Side Chains at the Interface of a Minibinder and a Chitinophagaceae Protein

The target is a Por secretion system C-terminal sorting domain-containing protein from Chitinophagaceae: MYIQSLQPNLVDTSSYLTVQADRTGRLILKVLDVEGRMAKTVVTNISEGVQQLVVNMSDLVSGRYIMNAFSGDVFIKSIKFEKQ

The starting design is a 74-residue minibinder: MEIKVFIFKFPGIIRNVYVIVNGEKGKDIKEVKKEALKELKKVMKKEKLKLLKYKFEEYDNIIFLNARVKLINQ

Predicted structure:
Amino acid sequence: MYIQSLQPNLVDTSSYLTVQADRTGRLILKVLDVEGRMAKTVVTNISEGVQQLVVNMSDLVSGRYIMNAFSGDVFIKSIKFEKQ
Amino acid sequence: MEIKVFIFKFPGIIRNVYVIVNGEKGKDIKEVKKEALKELKKVMKKEKLKLLKYKFEEYDNIIFLNARVKLINQ
């Protein structure tokens, strides 16, 4: 599984995560503040192919965040973003 | 039972440690969590870390132990 981008990474309410998967799988997005505190976890199933996923950030207070993405038990990528 | 460990660094002394247990069929979940905590303690001793907070999350046959830790500085 590839994660290409989170766009925009200056987020008002939601952003789009572009994902490419070879097969159906489980995507786990762990959103943390810059002090390493867990703000939310998003769990979703991914189909084979290229997809854009809507990631709702409306429940986050303004600030800087890090999103750690896992495909099942495999770490994929850390993505920095800012919530307005 | 396969256990994976990832350590994620934040600015300063804060780290996140993820202990992930996959493929554990037929085992008591209480025992799996005990093994995950044992592994966390092993990693914390090796990396000179102090536990601040932890939380278990479960996704089918995958158990995540999410730990916020800090470096022990002198």

The site spans several target strands carrying nonpolar Ile28, Leu32, Phe70 and Phe75 alongside polar Lys30 and Asn68. It also takes in two target loops, Val34 to Met38 and Gly72 to Asp73. The binder meets this surface with four strands.

All structures and binding effects here come from computation, not measurement. Each round mutates the reference, meaning the best binder design so far, initially the starting design.

Are Phe10 to Tyr and Ile14 to Leu predicted to benefit binding? No, they are detrimental. In the first strand, Tyr10 keeps most of phenylalanine's contacts but loses target Leu32, while Leu14 settles against target Glu35. A hydroxyl may suit this nonpolar patch poorly, though neither mutation is tested alone.

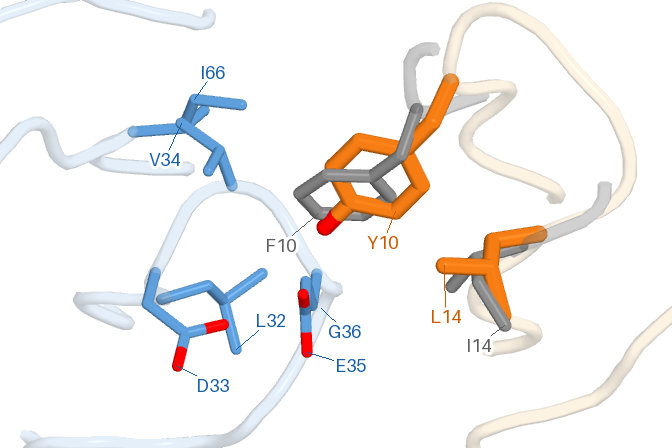
Phe10 to Tyr and Ile14 to Leu near target Leu32, Val34 and Glu35, with old side chains gray, new ones orange and target residues blue. The close-ups each come from a single predicted structure, whose polar contacts are dashed; a bond that most other predictions lack is treated as absent in the text.

Is the variant with Phe6 to Gly and Tyr18 to Ser a stronger binder? No, it is predicted to be far weaker. Both original rings rest on target Phe70; Phe6 also meets target Phe75, and Tyr18 hydrogen-bonds to target Asn68. Glycine and serine preserve almost none of this, probably leaving the aromatic patch uncovered.

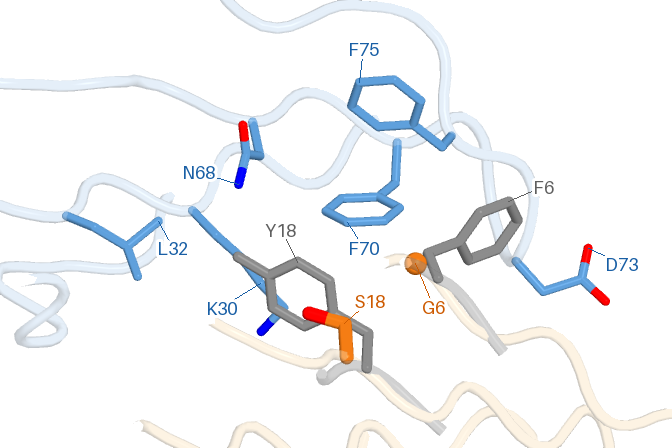
Phe6 to Gly and Tyr18 to Ser beside target Asn68, Phe70 and Phe75.

Is Arg68 to Ile predicted to improve on the reference? No, it is a large step backward. From the fourth strand, arginine hydrogen-bonds to the backbone of target Glu35 and lies against target Gly36 and Arg37. Isoleucine retains only the glycine contact. Arginine's reach and hydrogen bond apparently outweigh the nearby positive charge.

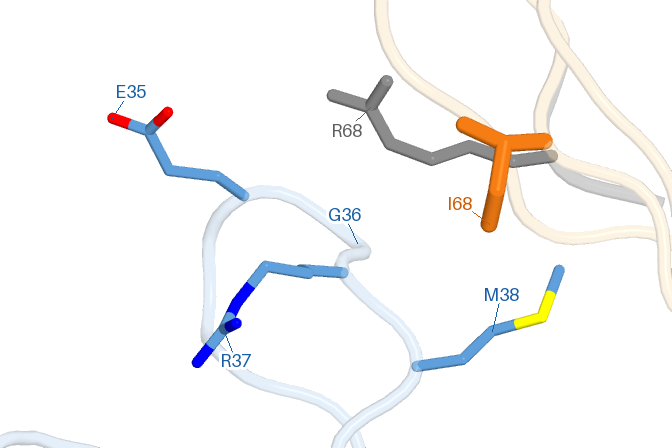
Arg68 to Ile beside target Glu35, Gly36 and Arg37.

Do Phe6 to Tyr and Asn66 to Asp strengthen the binder's hold? Yes, predicted binding strengthens. Tyr6 keeps its ring contacts and adds hydrogen bonds to the target backbone at Asp73 and Phe75. In the fourth strand, Asp66 turns a hydrogen bond with target Lys30 into a salt bridge. Either could account for the gain, and both enter the reference.

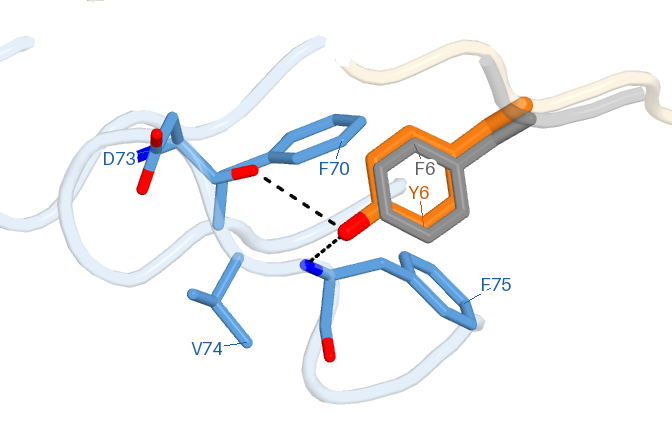
Phe6 to Tyr among target Phe70, Asp73, Val74 and Phe75.

Can Tyr18 to Trp, Ile20 to His and Tyr59 to Asn be expected to help? No, together they hurt. Trp18 touches more of the target but gives up the hydrogen bond to its Asn68, and His20 loses target Phe70. In the third strand, Asn59 trades target Val43 and Lys30 for Arg26. The new contacts seem not to repay the losses.

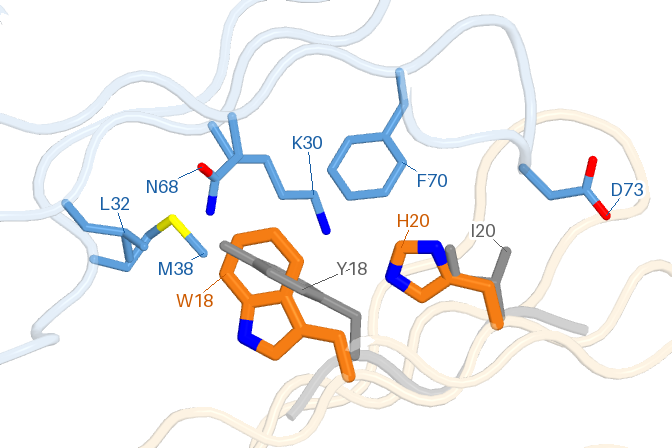
Tyr18 to Trp and Ile20 to His near target Lys30, Asn68 and Phe70.

Do Asn16 to Arg, Ile20 to Val and Phe64 to Tyr make a stronger binder? No, this variant is predicted to bind about as well, and the reference stays. Arg16 preserves the hydrogen bond to the backbone of target Gly36. The shorter Val20 loses target Phe70, while Tyr64 adds a bond to the backbone of target Gly72. These effects may be small or may cancel.

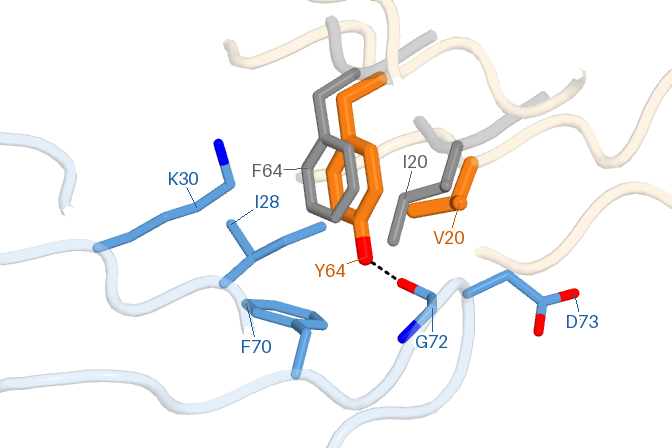
Phe64 to Tyr and Ile20 to Val near target Phe70, Gly72 and Asp73.

Is the variant with Tyr6 to Phe and Phe64 to Gln an improvement? No, it is a large predicted setback. Position 6 gives up its backbone hydrogen bonds. Phe64 lies across target Ile28, Lys30 and Phe70, whereas glutamine meets only the lysine. Losing that nonpolar cover probably adds to the cost of removing the hydroxyl.

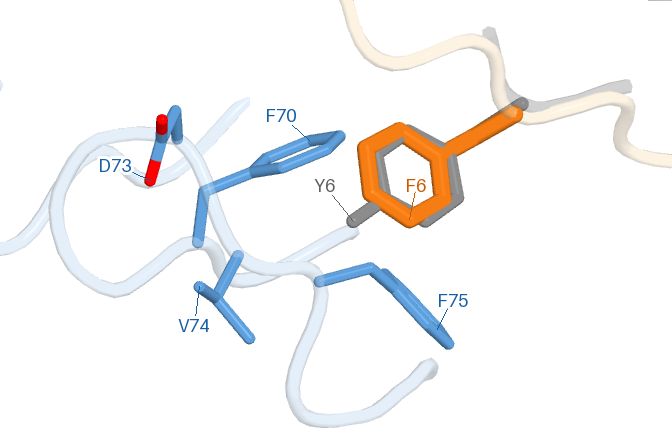
Tyr6 to Phe beside target Phe70, Asp73 and Phe75.

Do Tyr6 to Asn, Ile14 to Arg and Ile62 to Gln tighten the hold on the target? No, modelled binding gets weaker. Asn6 only grazes target Phe70 and Phe75 and makes neither of tyrosine's hydrogen bonds, while Gln62 sits loosely by target Gly72. A new salt bridge from Arg14 to target Glu35 does not rescue the set.

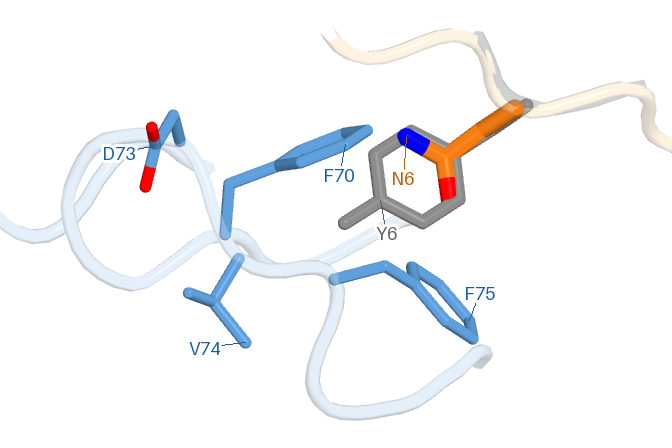
Tyr6 to Asn beside target Phe70, Asp73 and Phe75.

Are Glu2 to Lys, Ile20 to Val and Lys38 to Glu beneficial? No, they are predicted to be inconsequential and are not kept. Lys2 removes a negative charge near target Asp73 but forms no lasting contact, and binder position 38, in the helix, makes none with either residue. Val20 again loses target Phe70, suggesting that this particular contact is dispensable.

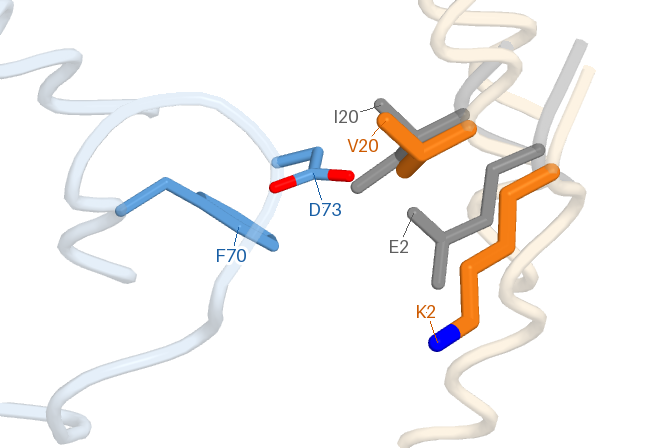
Ile20 to Val and Glu2 to Lys with target Phe70 and Asp73.

Is the Asn16 to Val variant a stronger binder? Yes, it is predicted to be stronger, and it becomes the reference. This second-strand position still touches target Leu32 and Gly36, though it no longer hydrogen-bonds to the glycine backbone. Valine favors strands and offers the leucine a nonpolar neighbor, which may be worth more than the lost bond.

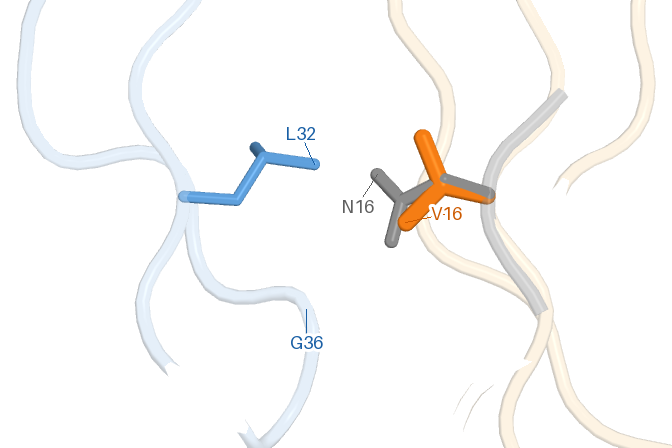
Asn16 to Val beside target Leu32 and Gly36.

Do Tyr18 to Arg, Ile20 to Trp and Ala67 to Met improve on the reference? No, the prediction is far worse. The binder cannot be placed reliably on the target, so there are no new contacts to interpret. One possibility is that arginine, replacing a ring that lies against target Lys30 and Phe70, brings like charges together.

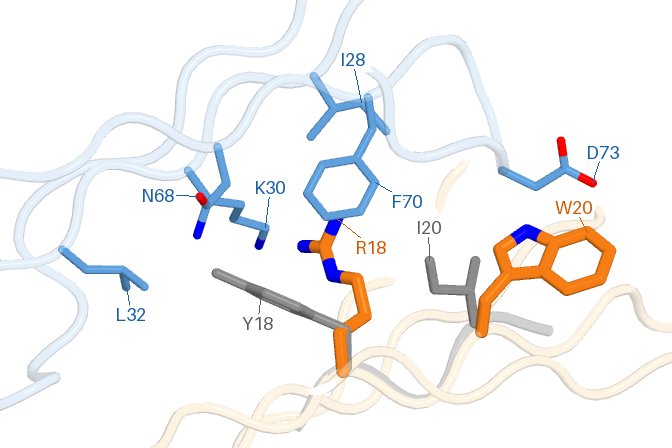
Tyr18 to Arg and Ile20 to Trp with target Lys30, Asn68 and Phe70.

Do Lys4 to Arg and Phe8 to Asn strengthen binding? No, it is computed to weaken. Arg4 keeps the salt bridge to target Asp73. Asn8 hydrogen-bonds to target Asn68 but leaves target Phe75, and nearby binder Tyr6 loses both of its bonds to the target backbone. This loosening along the first strand is a plausible cause.

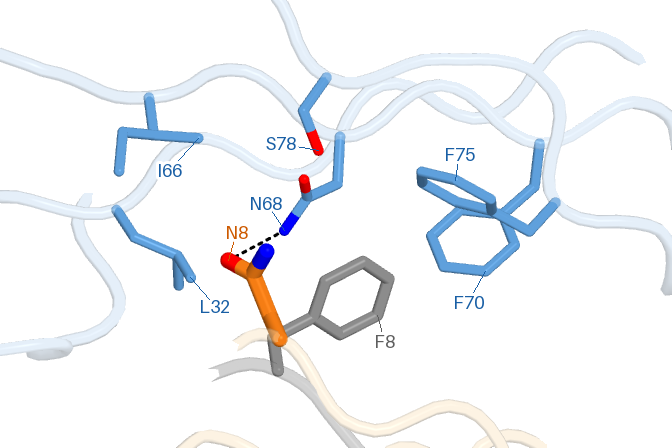
Phe8 to Asn near target Asn68, Phe75 and Ser78.

Can Glu2 to Gln and Asp66 to Ala be regarded as beneficial? No, they are predicted to be detrimental. Gln2 removes the like charge near target Asp73, while Ala66 forfeits the salt bridge to target Lys30. Since an earlier variant tolerates losing Glu2, the missing salt bridge is the likelier explanation.

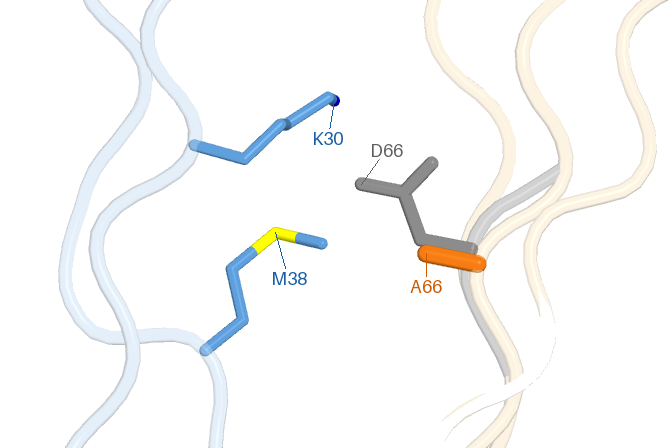
Asp66 to Ala beside target Lys30 and Met38.

Does the variant with Phe10 to Ser and Ile62 to Gly bind more strongly? No, it is modelled as a weaker binder. Phe10 spreads over target Leu32, Ile66 and the loop from Val34 to Gly36, whereas serine merely brushes that loop. Gly62 loses contact with target Gly72. Both mutations strip nonpolar surface from the interface, so both may contribute.

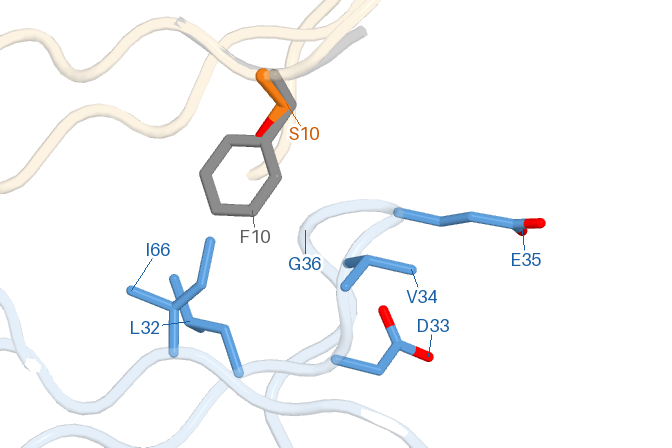
Phe10 to Ser near target Leu32, Val34, Gly36 and Ile66.

Are Lys4 to Ala and Phe10 to Trp predicted to be an improvement? No, they are a step backward. Alanine cannot form lysine's salt bridge to target Asp73. Trp10 covers much the same patch as phenylalanine, minus target Glu35, so its extra bulk seems to offer nothing in compensation.

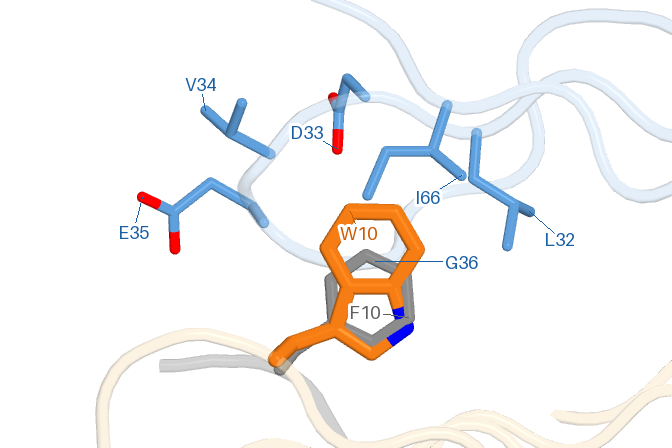
Phe10 to Trp near target Leu32, Val34, Gly36 and Ile66.

Do Lys4 to Ile, Phe8 to Asn and Ala67 to Lys give the binder a firmer hold? No, predicted binding gets far weaker. No trustworthy arrangement of the complex emerges, leaving the cause uncertain. The mutations do remove the charge that pairs with target Asp73 and a ring that rests on target Phe75.

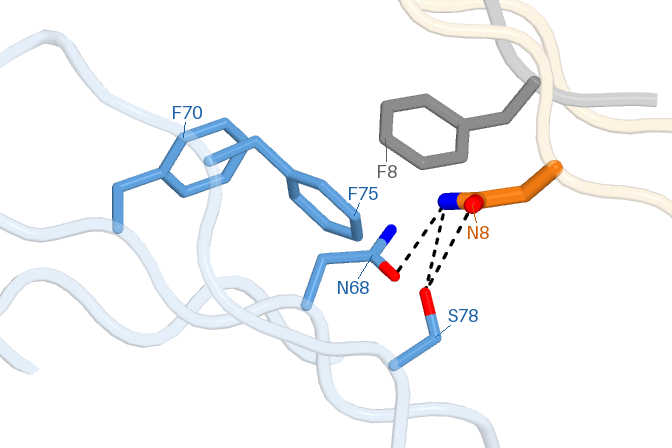
Phe8 to Asn with target Asn68, Phe70, Phe75 and Ser78.

Are Tyr6 to Ile and Arg68 to Val expected to help engage the target? No, they are strongly detrimental. Ile6 still touches target Phe75 but loses target Phe70 and both backbone hydrogen bonds. Val68 hardly reaches the target and loses the bond to its Glu35. The binder thus gives up polar anchors in two regions, which probably explains the large drop.

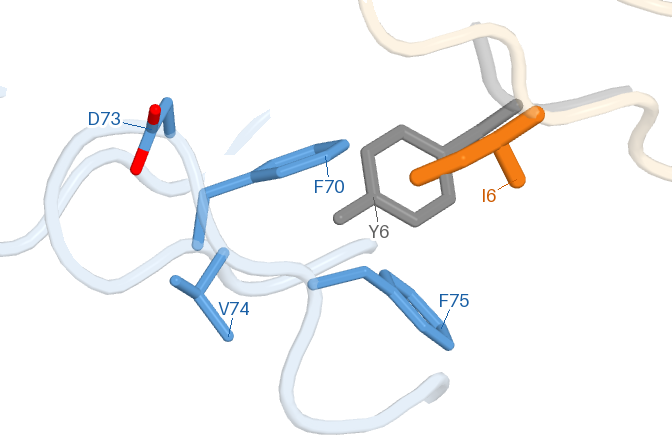
Tyr6 to Ile beside target Phe70, Asp73 and Phe75.

Is the variant with Phe8 to Ile, Glu24 to Ile and Ile62 to Asn a stronger binder? Yes, it is predicted to be stronger, and all three mutations are kept. Ile8 holds on to target Phe75 but leaves target Asn68, against which binder Tyr18 now rests. Binder Pro11 gains contact with target Val34. Asn62 only skims target Gly72 and Asp73, and loop position 24 has no lasting target contact before or after. These contacts do not clearly explain the gain.

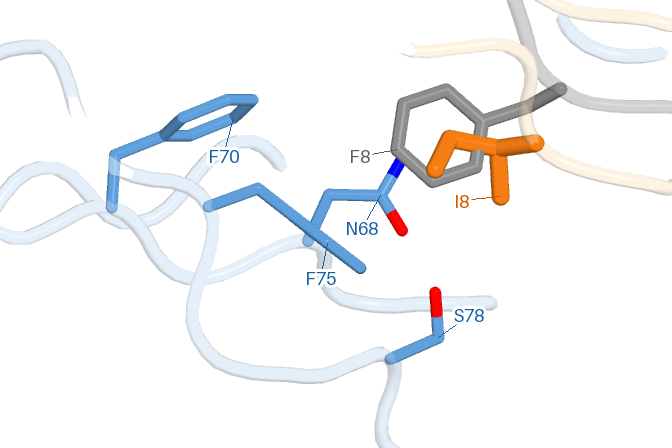
Phe8 to Ile near target Asn68, Phe70 and Phe75.

This variant is the best overall and is predicted to bind far better than the start. It carries Phe6 to Tyr, Phe8 to Ile, Asn16 to Val, Glu24 to Ile, Ile62 to Asn and Asn66 to Asp: MEIKVYIIKFPGIIRVVYVIVNGIKGKDIKEVKKEALKELKKVMKKEKLKLLKYKFEEYDNNIFLDARVKLINQ

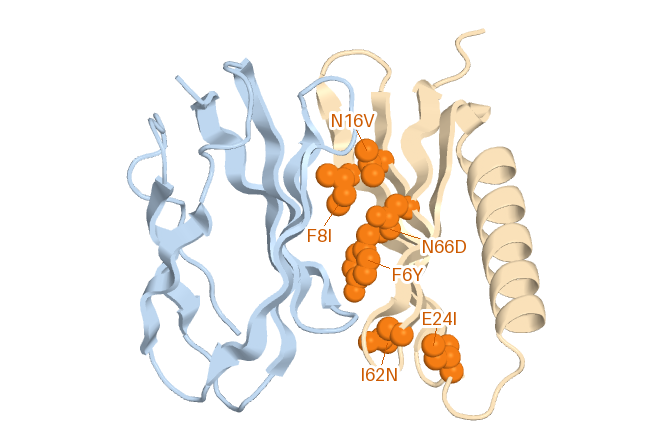
The whole final complex, with the target pale blue, the binder pale orange and side chains that differ from the start as orange spheres.

The predictions favor a binder that covers the target's nonpolar surface with rings: Tyr6 on target Phe75, Tyr18 and Phe64 on target Phe70, and Phe10 on target Leu32 and Val34. Branched nonpolar side chains fit alongside them, with valine at binder position 16 and isoleucine at 8.

Around this core, they favor polar groups with specific partners. Binder Lys4 pairs with target Asp73, binder Asp66 with target Lys30, and binder Tyr18 with target Asn68, while binder Tyr6 and Arg68 hydrogen-bond to the target backbone. Binder positions 2 and 20 appear more forgiving.

The predictions argue against shrinking the rings at binder positions 6, 10, 18 and 64, placing asparagine at 8, removing the salt bridges at 4 and 66, or replacing Arg68 with a short nonpolar residue. Variants with tryptophan at 10, 18 or 20 also fare worse. Only positions 16 and 68 are mutated alone, so the other preferences are inferred from mutations made together.